The binder covers a surface of the ribosomal silencing factor RsfS, from an unclassified Candidatus Omnitrophota bacterium, where strands, helices and loops meet. The strands present tryptophan, leucine and valine beside two acidic residues, while the helices and loops add several more aromatic rings.

Target sequence: MDSFEKVYLVARLAQDKKAEDIKLLDMRGVSNFCDFFVLLTVSSSRRAQAVSDSIKEELLKQQVRHKAEEGTPESGWLLLDLYDVVVHIFDAQAREFFNLDRLWADAPSLEFPLKKHVSKQGRKSSHRTPRQKTQ

Starting design, a 73-residue minibinder: MVSKENAEKLVEHIDYAQKIFPGVDPEGIEKIKEAIRSGKSADEVKKLIEKVFRKHILYMGILFMIVDFYLNR

Computed backbone of the complex, before any changes:
């Protein structure tokens, strides 16, 4: 799986589990530690566990194993090592305290959520997936 | 860029880290903080961190980047 595909899959799975303040950092020009960080905030240890489990389960379906997991859902900082991607699952206190967003402010960030069309006049009334604008 | 301010922010990170990983050696933590406050190099601080966080390889790697940010800036 391509690193960009992995990063966006991780971010989407975290969003589905109601994670907040999801930020994607391109670390390739900053450190040899990994290619990308995914930073996210959860409101409870149960959500931290749910986010981690969702990511591990979905990646395993695509034959991608996680390398390691450190910390605990209760600790306020759970780390999930996906080789080229490291996921930081914070509670709000830890996210603010460590402030990794500021620590690596020089790292390029990837856009997330990907820009979607904002509410438009004549918004769909059916069970439709998002559509791309046609030319 | 205040070096003393950066040293204290790094000490705060080390303090917080031991709360996340309660099995780490508290005497080792104090040695890390003393090294930071006394102006030891990033490499010297990293060697002490390695001794304390050797069972937490992923977190140790992140701590090394945090050390570089505060001590090499």
């Amino acid at each position: 799986m391509d690193s960009f595909e992995k990063v966006y899959l991780v971010a989407r799975l975290a969003q589905d589990k109601k994670a907040e303040d999801i930020k994607l950092l391109d670390m390739r020009g900053v450190s040899n530690f990994c290619d990308f960080f995914v930073l996210l905030t959860v409101s409870s240890s149960r959500r931290a566990q749910a986010v981690s489990d969702s990511i591990k389960e979905e990646l395993l379906k695509q034959q991608v194993r996680h390398k390691a997991e450190e910390g605990t859902p209760e600790s306020g900082w759970l780390l999930l090592d996906l080789y080229d991607v490291v996921v930081h699952i914070f509670d709000a206190q830890a996210r603010e305290f460590f402030n990794l967003d500021r620590l690596w402010a020089d790292a390029p960030s990837l856009e997330f959520p990907l820009k979607k069309h904002v509410s438009k006049q004549g918004r769909k009334s059916s069970h439709r997936t998002p559509r791309q604008k046609t030319q | 860029m205040v070096s003393k301010e950066n040293a204290e922010k790094l000490v705060e990170h080390i303090d917080y880290a031991q709360k996340i990983f309660p099995g780490v050696d508290p005497e080792g933590i104090e040695k890390i903080k003393e090294a930071i406050r006394s102006g030891k190099s990033a490499d010297e601080v990293k060697k002490l961190i390695e001794k304390v966080f050797r069972k937490h390889i992923l977190y140790m790697g992140i701590l090394f980047m945090i050390v570089d940010f505060y001590l090499n800036r």

The binder's first helix lays Y16 against target A94, F97 and F98. Its fourth helix sets L58, Y59 and I62 on the strands, hydrogen-bonds through its backbone to target E70, and continues toward target L103 and W104.

All structures and binding changes here are computed by a model that judges predicted interfaces; none is measured. Each mutant is made from, and compared with, the incumbent, the best design so far.

## Mutant 1: position 16

With Y to I at position 16, the modelled interface deteriorates. Isoleucine still meets target F97 and F98 but loses A94, suggesting that the tyrosine's reach matters.

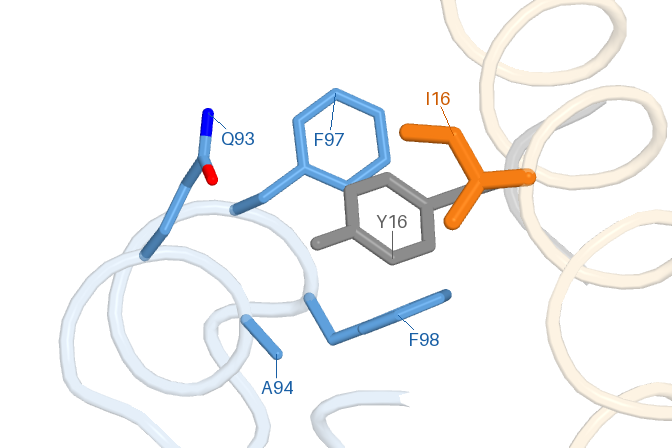
Y to I at position 16, with the old side chain gray, the new one orange, and target residues, including A94, F97 and F98, blue. Throughout, dashed lines are the polar contacts of just the one model drawn; the discussion ignores those that don't recur across predictions.

## Mutant 2: position 58

The substitution L to F at position 58 ranks far lower. Leucine fits among target F33, E70, L79, D81 and V86, whereas with phenylalanine the binder cannot be placed reliably. The rigid ring is probably too large for this pocket.

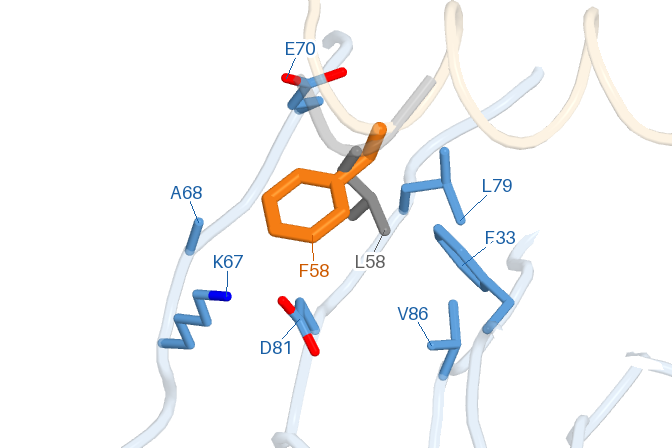
L to F at position 58, among target F33, E70, L79, D81 and V86.

## Mutant 3: positions 13, 20, 21 and 65

This mutant combines H to E at position 13, I to M at 20, F to R at 21 and M to F at 65, and the modelled interface deteriorates sharply. The original residues touch target F98, W77, E70 and W104, respectively. No dependable arrangement emerges for the mutant, so contacts cannot identify the cause.

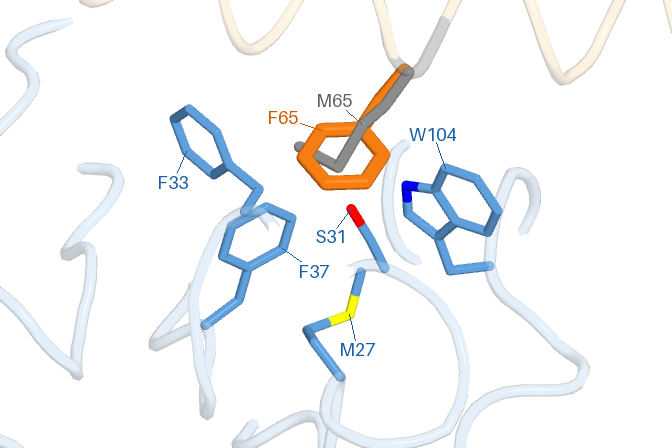
M to F at position 65, overlaid on the incumbent's pose near target S31, F33, F37 and W104.

## Mutant 4: position 9

Changing K to R at position 9 leaves the ranking about level. Lysine lies near the like charge of target R102, while arginine, also positive, makes no lasting target contact. The position appears peripheral, and lysine stays.

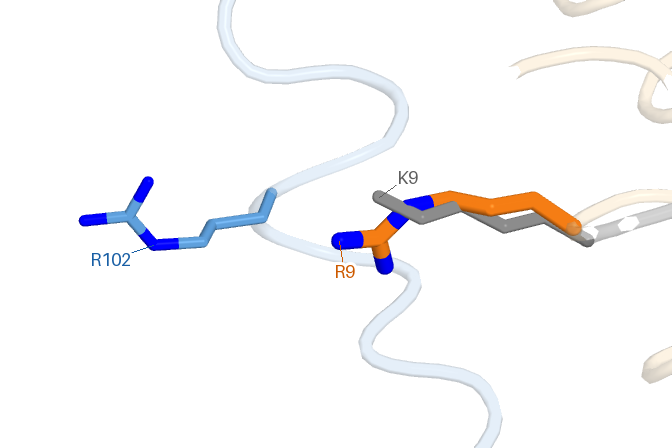
K to R at position 9, with target R102.

## Mutant 5: positions 16, 21, 58 and 61

Together, Y to K at position 16, F to Y at 21, L to N at 58 and G to A at 61 rank far lower. The binder's placement becomes uncertain. Losing both the ring against target F97 and F98 and the leucine against target L79 is a plausible cause, though the effects cannot be separated.

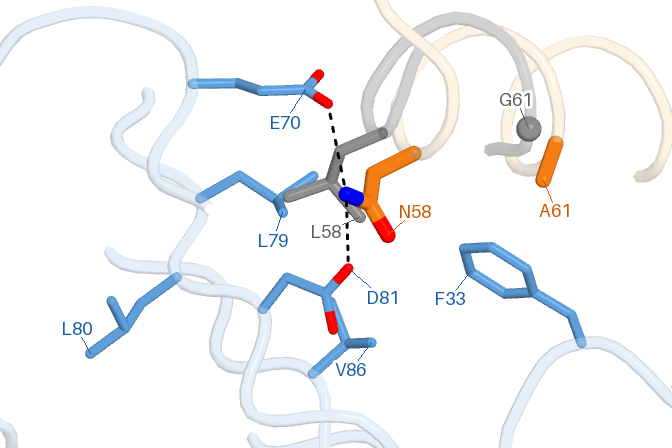
L to N at position 58 and G to A at 61, near target F33, E70, L79 and D81.

## Mutant 6: positions 13, 20, 58 and 70

After H to N at position 13, I to V at 20, L to M at 58 and Y to L at 70, the modelled interface deteriorates. Asparagine keeps target F98, but valine loses W77, methionine loses F33 and V86, and the new leucine gives up a faint contact with L103. Thinner nonpolar packing may outweigh gains elsewhere, including a hydrogen bond from binder Y59 to the target E70 backbone.

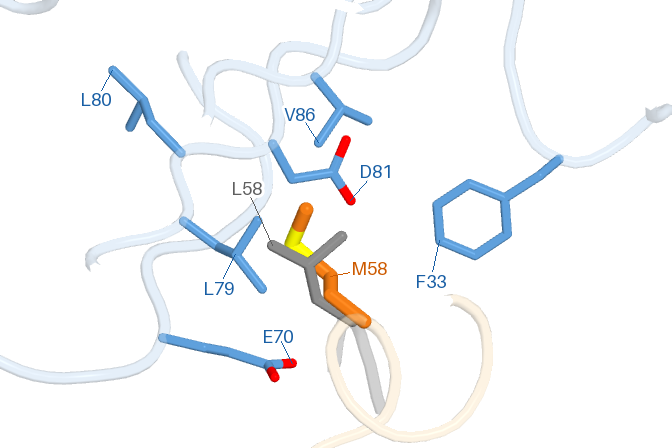
L to M at position 58, among target F33, E70, L79, D81 and V86.

## Mutant 7: position 57

With I to H at position 57, the modelled interface is essentially unchanged, and isoleucine remains. Both residues bond to target E70 through their backbone, which may explain why the side chain matters little.

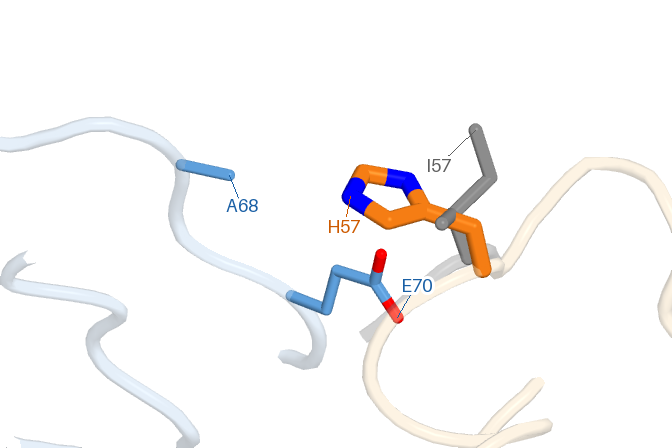
I to H at position 57, beside target A68 and E70.

## Mutant 8: position 58

The substitution L to S at position 58 ranks about even with the incumbent, which stays. Serine gives up packing against target F33, L79 and V86, but its hydroxyl hydrogen-bonds to E70 and D81. Bonds to the pocket's acidic side apparently offset the lost nonpolar contact.

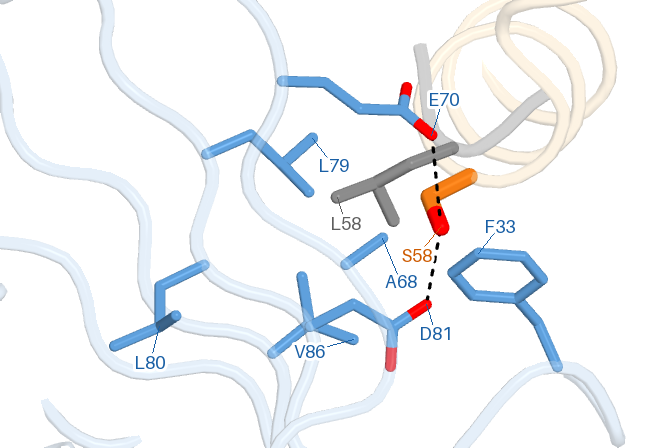
L to S at position 58, with target F33, E70, L79 and D81.

## Mutant 9: position 13

Exchanging H to Y at position 13 makes little difference to the ranking and is not retained. Tyrosine keeps the contact with target F98 and adds a hydrogen bond to its backbone. Meanwhile binder I20 and F21 lose target S75 and G71, perhaps cancelling the gain.

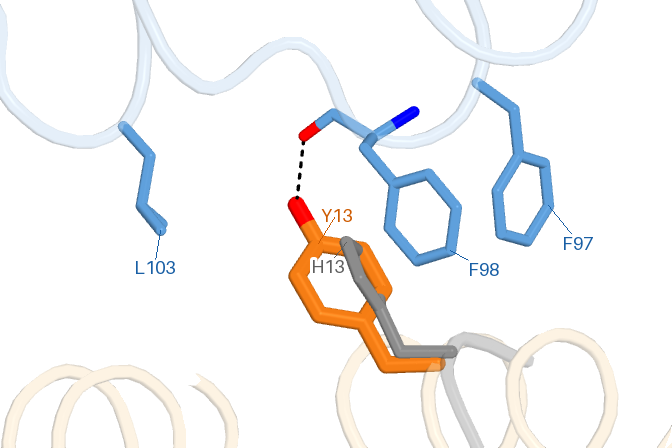
H to Y at position 13, near target F97, F98 and L103.

## Mutant 10: positions 13, 57, 59 and 61

With H to N at position 13, I to P at 57, Y to M at 59 and G to K at 61, the modelled interface improves, and this mutant becomes the incumbent. Lysine rests against target F33, which glycine only grazes, and binder F69 gains target R102. Asparagine preserves the contact with target F98, and methionine those with E70, W77 and L79. Proline, lacking an amide hydrogen, loses the backbone bond to target E70 but may stabilize the start of the binder's helix. No single substitution can take the credit.

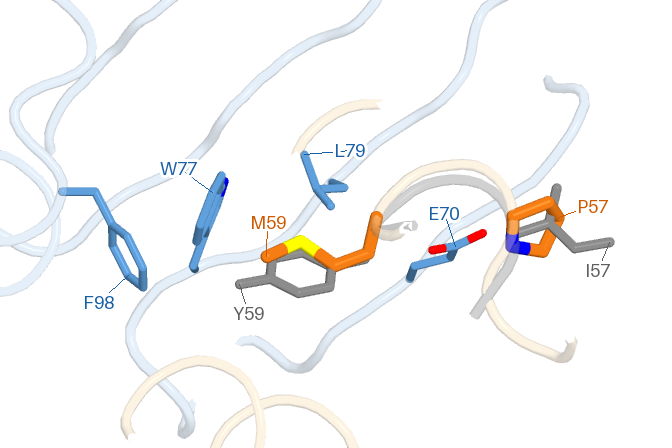
Y to M at position 59 and I to P at 57, near target E70, W77 and L79.

## Mutant 11: position 56

The substitution H to Y at position 56 ranks higher and is carried forward. In this binder loop, histidine hardly reaches target E70, whereas the larger ring lies against it. Binder F21 also gains target L79. The added packing seems to outweigh a new approach between the like charges of binder K61 and target K67.

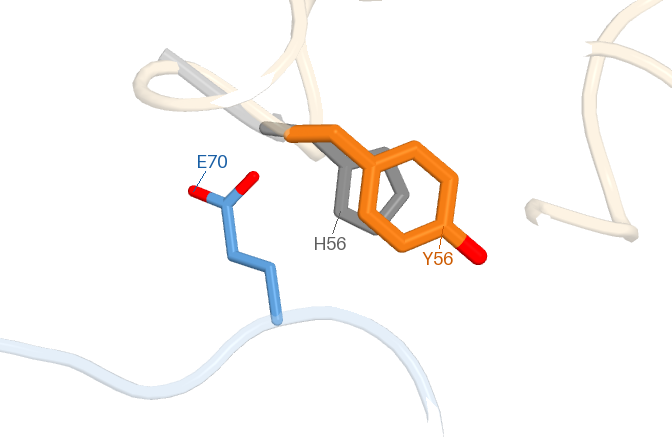
H to Y at position 56, beside target E70.

## Mutant 12: positions 13, 17, 21 and 73

Combining N to M at position 13, A to M at 17, F to S at 21 and R to H at 73 gives a mutant that ranks lower. The methionines add packing around target W77, F97 and F98, but serine abandons the phenylalanine's contacts with target E70, G71 and L79. Histidine loses only marginal contacts. Binder M59 and I62 also lose target W77 and L79, so poorer coverage of the strands may be responsible.

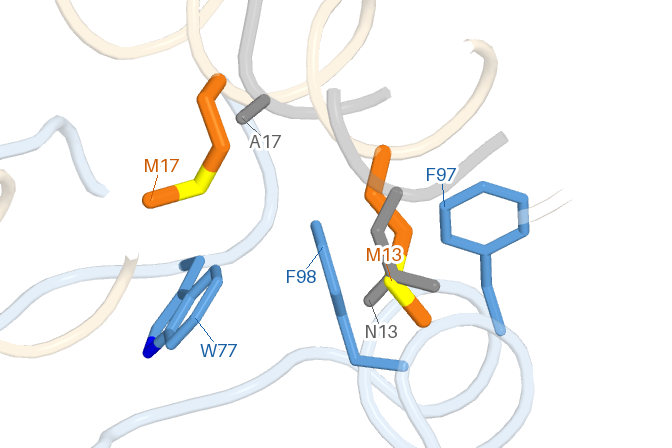
N to M at position 13 and A to M at 17, with target W77, F97 and F98.

## Mutant 13: position 16

On changing Y to L at position 16, the modelled interface deteriorates. Like isoleucine, leucine holds target F97 and F98 but misses A94. Two differently branched side chains share this loss, pointing to a need for tyrosine's length or ring.

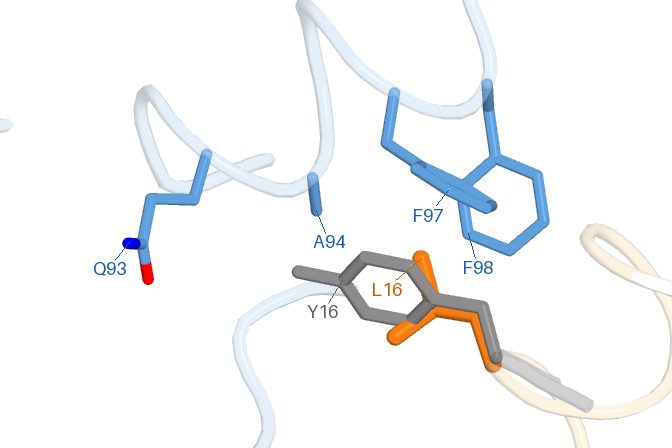
Y to L at position 16, facing target Q93, A94, F97 and F98.

## Mutant 14: position 13

With N to Q at position 13, the ranking holds steady and asparagine stays. The longer amide keeps target F98 and bonds to the backbone of F97. That bond may merely replace one made with water.

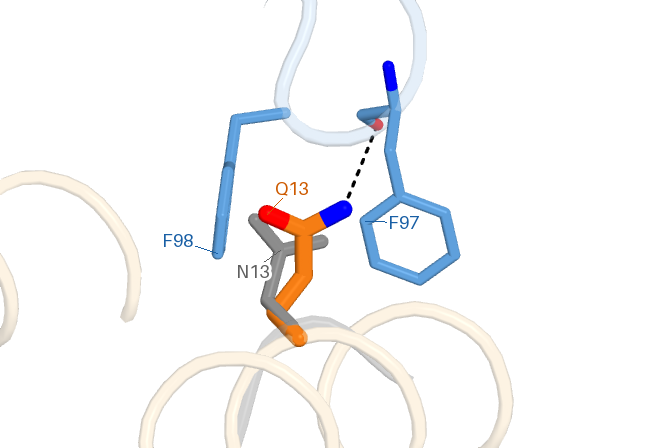
N to Q at position 13, beside target F97 and F98.

## Mutant 15: positions 16, 17, 58 and 69

The mutant carrying Y to L at position 16, A to E at 17, L to M at 58 and F to T at 69 ranks far lower. The new leucine loses target A94 and F98, and glutamate finds no stable partner, while methionine and threonine keep their predecessors' contacts. The drop exceeds that of mutant 13, so the other three substitutions probably add a cost that the contacts do not explain.

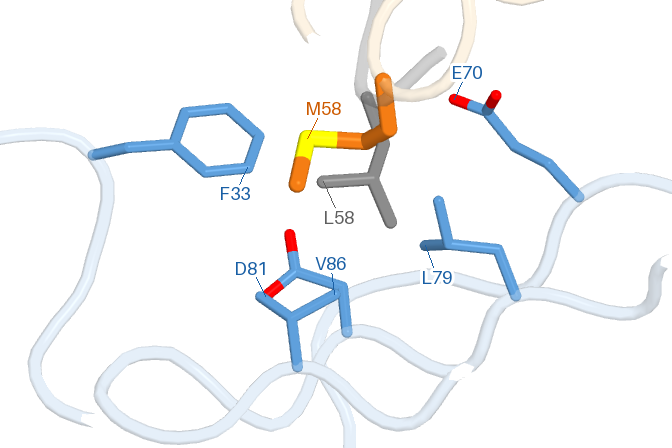
L to M at position 58, with target F33, E70, L79, D81 and V86.

## Mutant 16: positions 13, 16, 21 and 73

Under N to F at position 13, Y to V at 16, F to V at 21 and R to L at 73, the modelled interface deteriorates greatly. Phenylalanine gains target F97, but binder V16 misses target A94, binder V21 only brushes target E70 and G71, and leucine has no consistent partner. Shrinking two aromatic residues to valine is the likeliest cause.

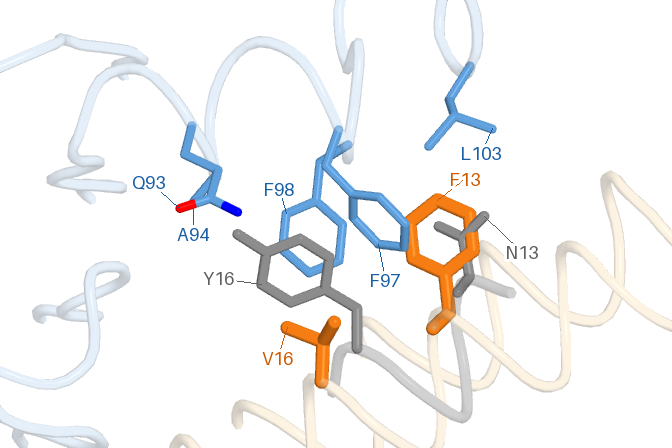
Y to V at position 16 and N to F at 13, near target A94, F97 and F98.

## Mutant 17: position 65

The substitution M to K at position 65 ranks far higher and gives a new incumbent. Methionine lies against target S31, F33, F37 and W104. Lysine keeps only W104 of these, but also packs against target L103 and hydrogen-bonds to its backbone. It seems suited to both tasks, offering a hydrocarbon stem to nonpolar neighbours and an amino group to a carbonyl oxygen. Shifts elsewhere may contribute, as binder Y16 gains a hydrogen bond to the target A94 backbone and binder L58 regains target F33.

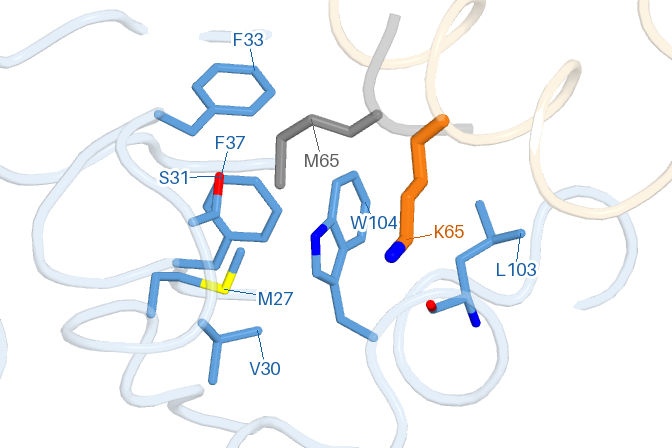
M to K at position 65, among target S31, F33, F37, L103 and W104.

## Mutant 18: position 58

With L to A at position 58, the modelled interface deteriorates. Alanine retains target F33, L79 and the backbone bond to E70, but no longer packs against E70, D81 or V86. It presumably leaves space unfilled without serine's compensating hydrogen bonds.

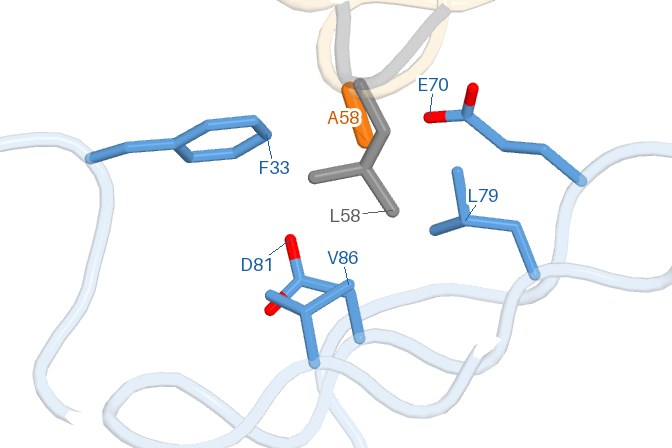
L to A at position 58, near target F33, E70, L79, D81 and V86.

## The design and its target

Mutant 17 is the best design overall and ranks far higher than the start, from which it differs by N13, Y56, P57, M59, K61 and K65.

Final sequence: MVSKENAEKLVENIDYAQKIFPGVDPEGIEKIKEAIRSGKSADEVKKLIEKVFRKYPLMMKILFKIVDFYLNR

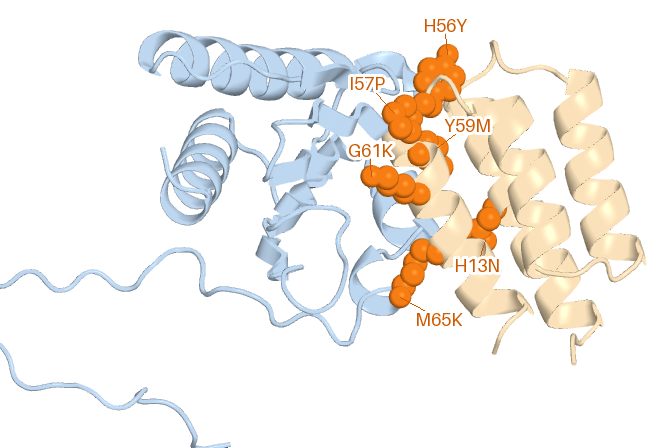
The whole final complex, with the target pale blue, the binder pale orange and side chains that differ from the start as orange spheres.

The predictions favor a binder anchored at positions 16, 58 and 65. Tyrosine at 16 spans target A94, F97 and F98. Leucine at 58 fills the pocket around target L79 and V86, although serine bonding to the neighbouring acids does about as well in the starting design. Lysine at 65 pairs nonpolar contact with a hydrogen bond to the target L103 backbone.

Around these anchors, the predictions favor tyrosine at 56 against target E70 and, less certainly, phenylalanine at 21. Binder N13, P57, M59 and K61 are supported only as a group, and single substitutions at 9, 13 and 57 make little difference. Nonpolar binder residues I20, I62, I66 and F69 cover target F33, W77, F98 and L103, though none is tested alone. The predictions argue against aliphatic replacements at 16, against a bulky ring or a bare methyl group at 58, and against counting on an extra hydrogen bond alone to improve the interface.